Side-chain swaps in a minibinder against a CheY-like response regulator

Our target was a CheY-like two-component response regulator from Rhodospirillales.

The target sequence: MDKQTIDYSRYRILVVEDQPFVRRTIVQILGQIGFRDIAEADNGESAMFECIRVNPDLIVCDIDMKPVTGLQFLAHLRASTEAANPRAPVVFLTNHTESEIVKQAMALGVNGFVVKPPSFAALKERMDRLLGGR

The starting minibinder, 78 residues long: SERERKIERVLDLLRELKRLIKSPRLKERYAKSIESTERKIERIDSLSEIKLRALIETLKFLIELAEKESEEEEAEEQ

The predicted pose of the binder on its target:
């Protein structure tokens, strides 16, 4: 019960998803969890733009985007000298769990996965793990 | 000024990105990214310093990717 006291409203979260309906659904779920400062991007280069502009505390990102995939975005973020928080936790949204994609994401320092379509419970568990100091 | 240099840098990087996108496939692949960038710079002289820095980094990232994809297309054609 002690882990139920996270104040999500203190954190800026960036949602990266190229499909508008899916993106709105994710934003609604995060709002239900308690996030209030939610930035949005619809592709990997816009996500990088927003990382520099708003400096999010954590990122939820679709892995399958074009031309900049989620893996390419993560690689660039982790190597960036211009981002204020290049170590920001990243959770990938994925339609599948192919082992090669997972291995690449782990090598790049991803902080978790959620299978699409994301549920409230799956997102909340992942956000709690990242914000709870585990 | 330093701001004027950043504005020139954004424009130069956008021109470089367009030069790298030679094939119809690459043009289609990057079309949305170029349109988004062009909307952001419609009023480039009113963009904040942080937005100019974000554009420069984003364009450098796109150029890096486009260079690799262009080289891969040329290698596949041989």
């Amino acid at each position: 019960m002690d882990k139920q006291t996270i104040d999500y409203s203190r954190y800026r979260i960036l949602v990266v998803e190229d499909q508008p309906f899916v993106r709105r659904t994710i934003v609604q779920i995060l709002g239900q969890i308690g996030f209030r400062d939610i930035a949005e991007a619809d592709n990997g280069e816009s996500a990088m733009f927003e990382c520099i502009r708003v400096n999010p505390d954590l990122i939820v990102c679709d892995i399958d985007m074009k031309p900049v995939t989620g893996l390419q975005f993560l690689a660039h973020l982790r190597a960036s000298t211009e981002a204020a928080n290049p170590r920001a936790p990243v959770v990938f949204l994925t339609n599948h769990t192919e082992s090669e994609i997972v291995k690449q994401a782990m090598a790049l320092g991803v902080n978790g996965f959620v299978v699409k379509p994301p549920s409230f419970a799956a997102l909340k568990e992942r956000m709690d793990r990242l914000l709870g100091g585990r | 000024s330093e701001r004027e240099r950043k504005i020139e840098r954004v424009l130069d990087l956008l021109r470089e990105l367009k030069r790298l996108i030679k094939s119809p496939r690459l043009k289609e692949r990057y079309a949305k990214s170029i349109e988004s960038t062009e909307r952001k710079i419609e009023r480039i002289d009113s963009l904040s310093e942080i937005k100019l820095r974000a554009l420069i980094e984003t364009l450098k990232f796109l150029i890096e990717l486009a260079e690799k994809e262009s080289e891969e297309e040329e290698a596949e054609e041989q």

All the structures here were computed, and the effects on binding are estimates drawn from them, untested by experiment.

The first candidate swapped F to L at position 61, on the binder's third helix, where the ring lay against the target's M48, V68, Q72, F73 and H76. With leucine there, the modelled complex appeared about as stable as that of the parent, meaning the best design so far. Leucine kept M48, V68 and H76, and the binder's T58 and L65 picked up contacts, perhaps offsetting the lost ring. The parent kept F61.

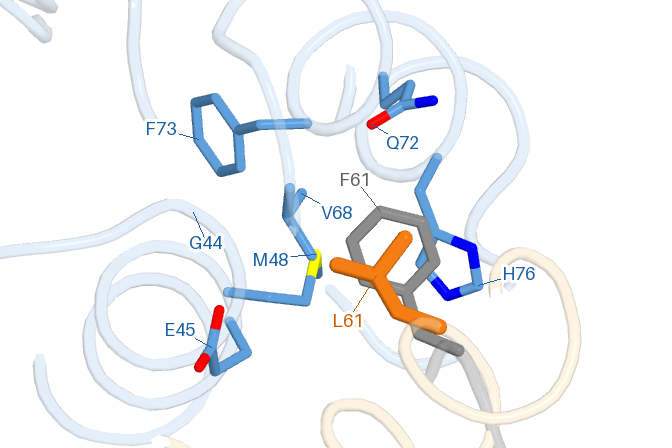
F to L at position 61, with the old side chain gray, the new one orange, and target residues, including M48, V68 and H76, blue. Dashes in these pictures mark polar contacts in a single prediction; the description keeps to bonds found in a majority of the models.

Next came A to W at position 54, on the same helix, where alanine nestled against the target's F49 and I52. With this swap, the binder was predicted to bind far more loosely, and A54 stayed. No reliable bound arrangement emerged, suggesting that the helix sat too close to the target to admit a large ring.

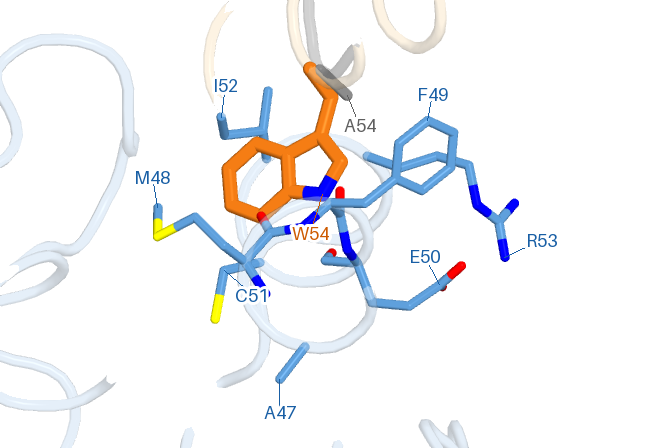
A to W at position 54, overlaid on the parent's pose near target F49 and I52.

On the second helix, K40 rested on the target's F49, and the swap was K to E at position 40. The predicted affinity trailed the parent's by a wide margin, so lysine remained. The candidate could not be placed with confidence. Glutamate is shorter and oppositely charged, so it may have covered the ring poorly or been repelled by acidic target residues such as E45.

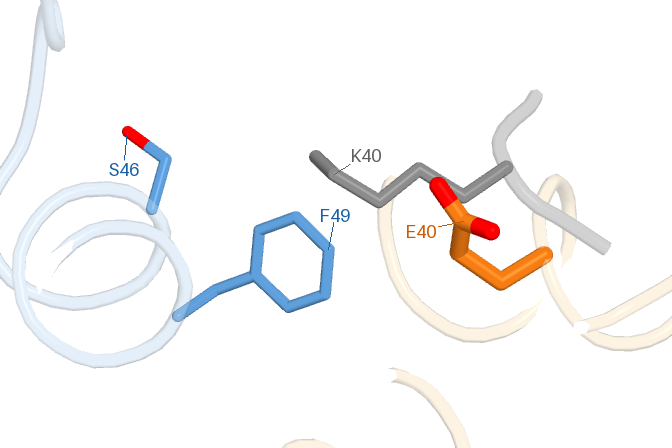
K to E at position 40, with target S46 and F49.

Also on the second helix came Y to W at position 30, where tyrosine had no consistent contact with the target. This candidate's computed binding outperformed the parent's. Tryptophan reached P67 and V68 in a target loop, and the binder's K40 gained a hydrogen bond to the target's S46. The larger ring plausibly bridged a gap to that nonpolar patch. This candidate became the parent.

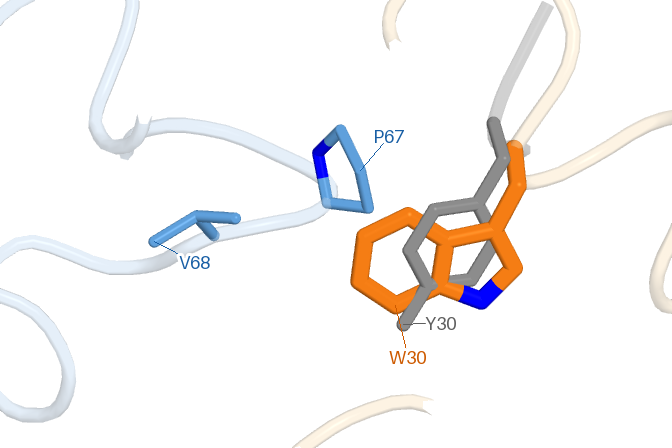
Y to W at position 30, with target P67 and V68.

With W30 in place, the next swap was L to N at position 55, a third-helix residue that leaned on the target's F49. Carrying asparagine, the complex appeared less stable in the prediction, and leucine was retained. Asparagine still touched F49, but a polar amide is probably a poorer partner for that ring, since burying it means giving up hydrogen bonds to water.

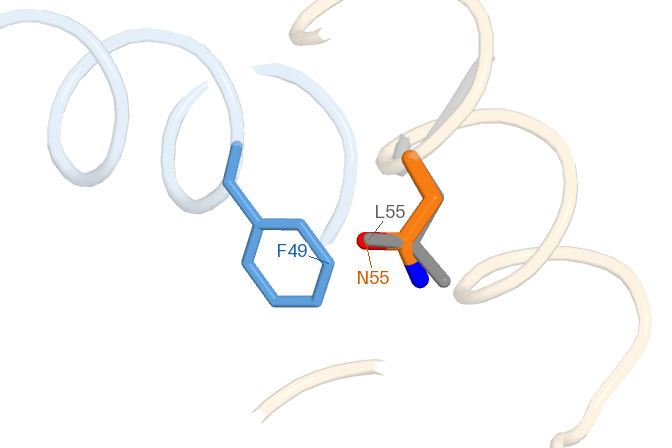
L to N at position 55, with target F49.

Then came R to L at position 29, on the second helix. Arginine lay along the target's P67 and hydrogen-bonded to its backbone. Once leucine was in, the binder was expected to hold the target much more loosely, and the swap was dropped. Its placement on the target was uncertain. Leucine lacks arginine's reach and charged, hydrogen-bonding tip, either of which might have mattered at this loop.

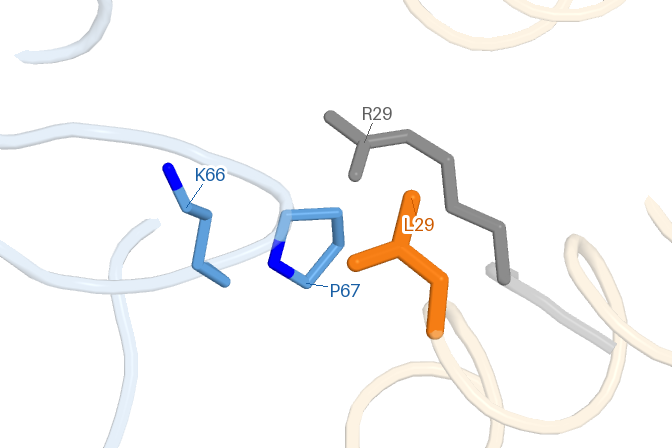
R to L at position 29, with target K66 and P67.

Another candidate changed A to I at position 54, replacing the methyl group that met the target's F49 and I52. Its computed affinity fell far short of the parent's, and alanine stayed. There was no convincing complex to inspect. Isoleucine is nonpolar like those target residues, so its branched bulk was the likelier problem.

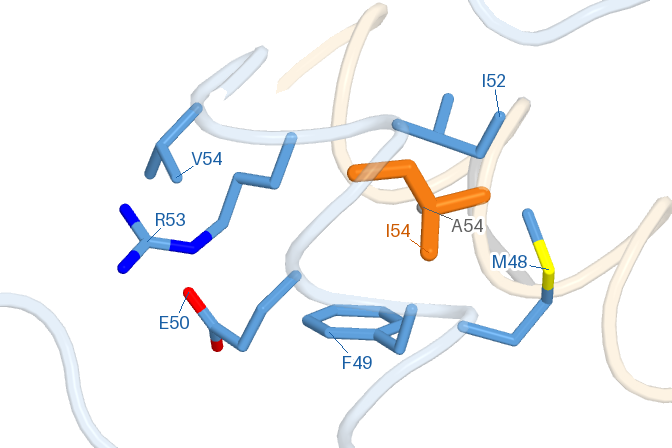
A to I at position 54, overlaid on the parent's pose near target F49 and I52.

Farther along the third helix came E to H at position 64, where glutamate only grazed the target's H76. Predicted binding roughly paralleled the parent's. Histidine made no lasting contact, which suggested that this position at the rim contributed little with either side chain. The parent kept E64.

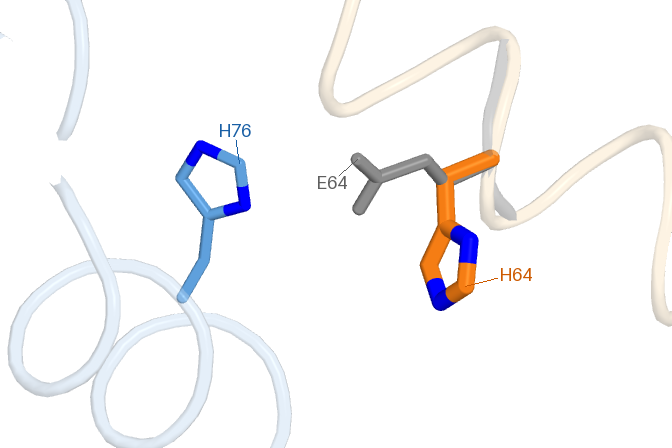
E to H at position 64, with target H76.

Consider next L to R at position 62, where the third-helix leucine sat against the target's acidic E45. With arginine, the modelled complex looked far less stable, and L62 was kept. Arginine did form a salt bridge with E45. However, the binder's K40 lost its hydrogen bond to target S46, and the binder's T58 shifted from E45 onto target M48 and F49, losing its bond to the F49 backbone. The new charge pair apparently could not repay the cost of fitting a long, charged side chain into the interface.

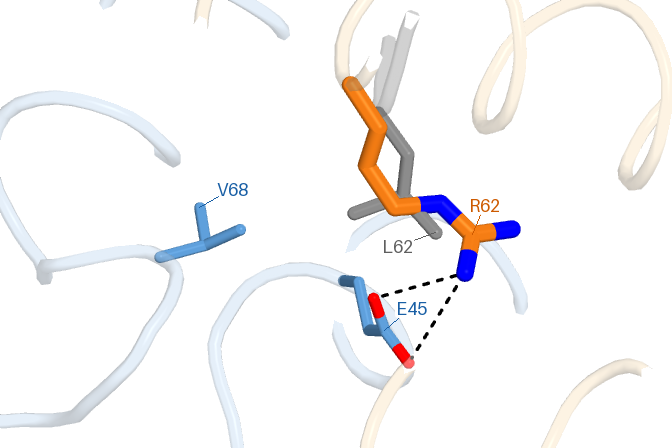
L to R at position 62, with target E45 and V68.

The following swap was A to E at position 54, again facing the target's F49 and I52. With glutamate, the binder was predicted to bind much more weakly, and the parent stood. No trustworthy binding mode was found. Burying a charge there was probably costly, but since tryptophan and isoleucine had fared similarly, the simplest shared explanation was lack of room.

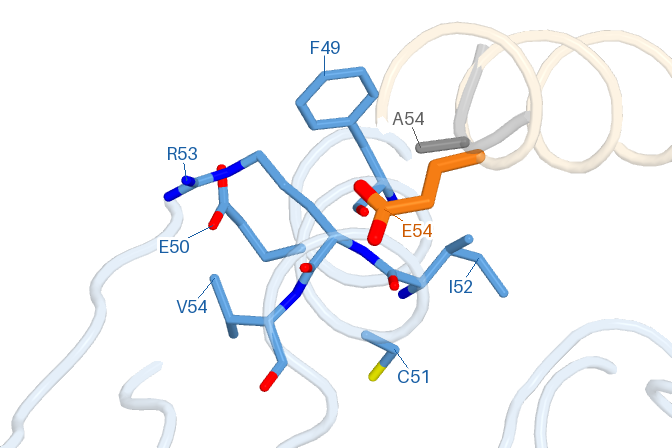
A to E at position 54, overlaid on the parent's pose near target F49, I52 and R53.

One helical turn away came T to V at position 58. Threonine touched the target's E45 and hydrogen-bonded to the backbone of its F49. The affinity predicted with valine exceeded the parent's. Valine, similar in size but with a methyl in place of the hydroxyl, fitted against target E45, M48 and F49, and probably suited this largely nonpolar spot better.

The neighbours adjusted too. The binder's K40, R53 and E57 gained packing against target S46, E82 and S80, respectively, while its W30, I50 and F61 lost touch with target V68, R53 and M48. This candidate, carrying W30 and V58, became the parent.

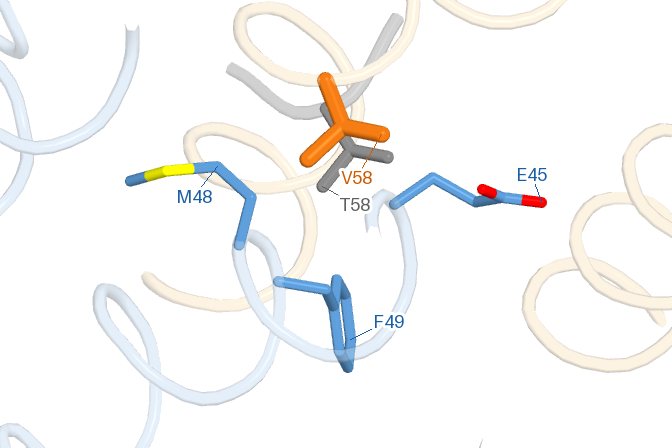
T to V at position 58, with target E45, M48 and F49.

Next door was E to Q at position 57. Glutamate contacted the target's I52 and hydrogen-bonded to its H76, S80 and the backbone of E82. In predicted binding, this candidate underperformed the parent and was set aside. Glutamine still touched I52 and E82, but the hydrogen bonds were gone, and the binder's R53 no longer lay against E82. That network seemed to need a charged carboxylate, which a neutral amide of similar shape could not replace.

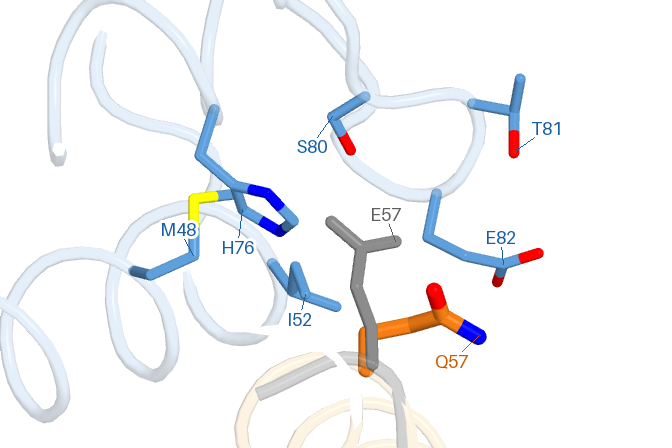
E to Q at position 57, with target I52, H76, S80 and E82.

Then came V to Y at position 58, where valine was tucked among the target's E45, M48 and F49. Carrying tyrosine, the computed complex appeared far less stable, so valine stayed. The candidate had no well-defined position on the target. A site that accommodated threonine and valine was probably too tight for an aromatic ring.

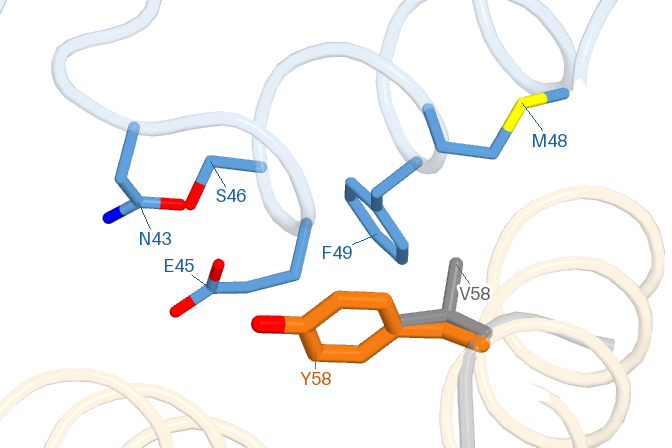
V to Y at position 58, overlaid on the parent's pose near target E45, M48 and F49.

Back on the second helix, the swap was R to S at position 29. In this parent, arginine rested on the target's P67 without the earlier backbone hydrogen bond. With serine adopted, the binder was expected to bind more loosely, and R29 remained. Serine only brushed P67, and was presumably too short to cover the proline ring.

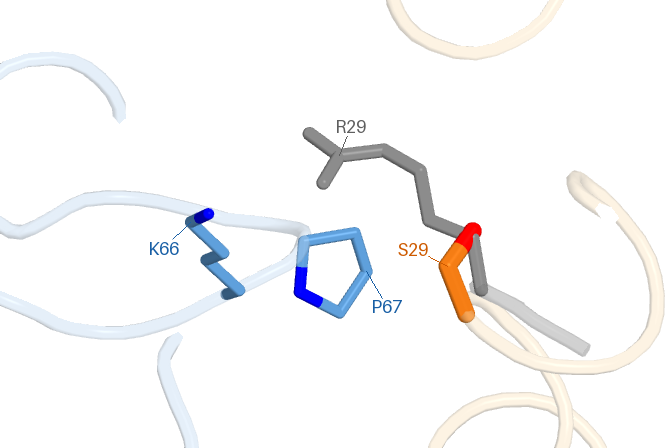
R to S at position 29, with target K66 and P67.

The next candidate changed L to V at position 65, where the third helix met the target's V68 and Q72. Its predicted affinity about equalled the parent's. The shorter valine kept Q72 and let go of V68, so that particular contact seemed to count for little. The parent retained leucine.

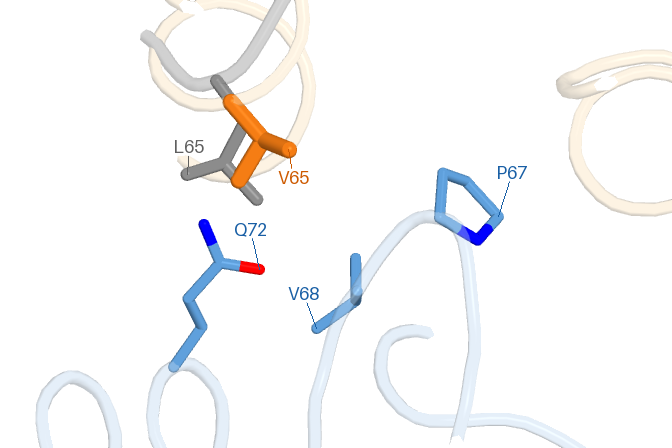
L to V at position 65, with target P67, V68 and Q72.

The swap of R to L at position 29 then came up again, now in the parent carrying V58, where arginine lay against the target's P67. Modelled binding underperformed the parent's, though less severely than before, and arginine stayed. This time leucine settled against target K66 and P67, so the contacts alone did not explain the loss. Taken with serine, it hinted that arginine's length or charge offered something beyond nonpolar contact.

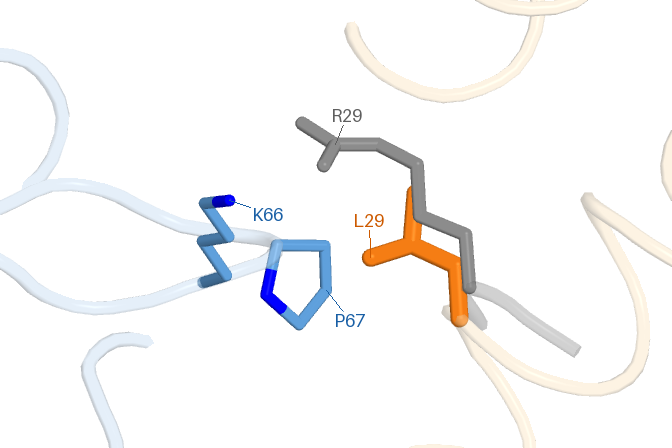
R to L at position 29, beside target K66 and P67.

Near the binder's C terminus came E to A at position 77, where glutamate had no regular contact with the target. With alanine, the predicted complex appeared about as stable as the parent's. Alanine did not engage the target either, which probably explained the result, and the swap was not carried forward.

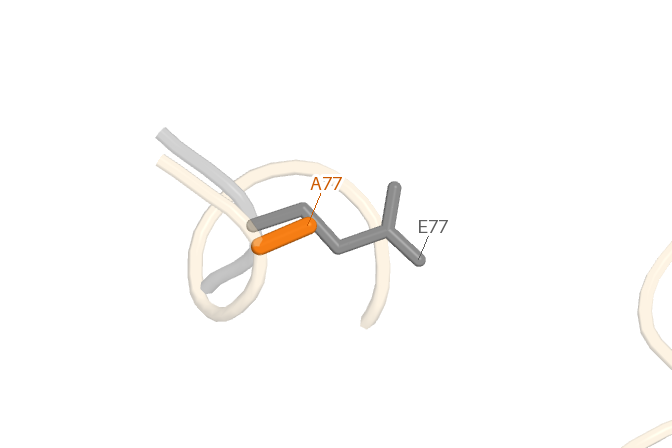
E to A at position 77, with no target residue near enough to draw.

The best design overall therefore carried two swaps, Y to W at position 30 and T to V at position 58. It was predicted to bind far better than the starting design, and its interface was modelled with confidence.

Its sequence: SERERKIERVLDLLRELKRLIKSPRLKERWAKSIESTERKIERIDSLSEIKLRALIEVLKFLIELAEKESEEEEAEEQ

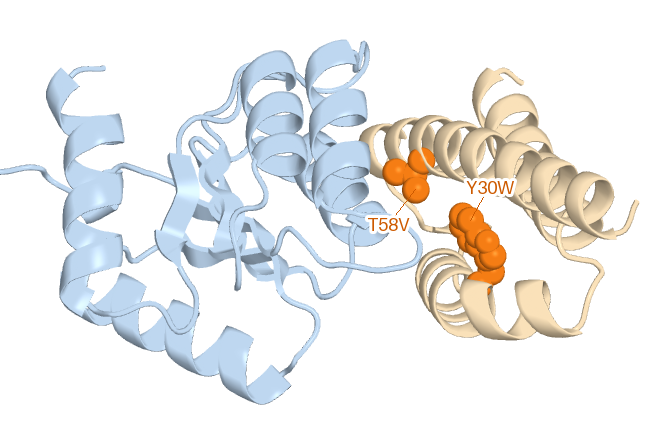
The whole final complex, with the target pale blue, the binder pale orange, and the changed side chains W30 and V58 as orange spheres.

So what did this target want from a binder? Against its helix bearing E45, M48, F49 and I52, the predictions favored nonpolar side chains of closely matched size: a tiny alanine at binder position 54, a compact valine at 58, and leucines at 55 and 62. At the target's P67 loop, they favored a large aromatic ring at binder position 30 and a long arginine at 29. They also favored the binder's K40, reaching target S46 and F49, and the carboxylate of its E57, bonding to target H76, S80 and the E82 backbone.

Binder positions 61 and 65 tolerated somewhat smaller nonpolar residues, and 64 and 77 were indifferent to the swaps tried. What the predictions argued against was added bulk at 54, a ring at 58, a polar amide at 55, reversing the charge at 40, removing it at 29 or 57, and arginine at 62, even when it made a salt bridge.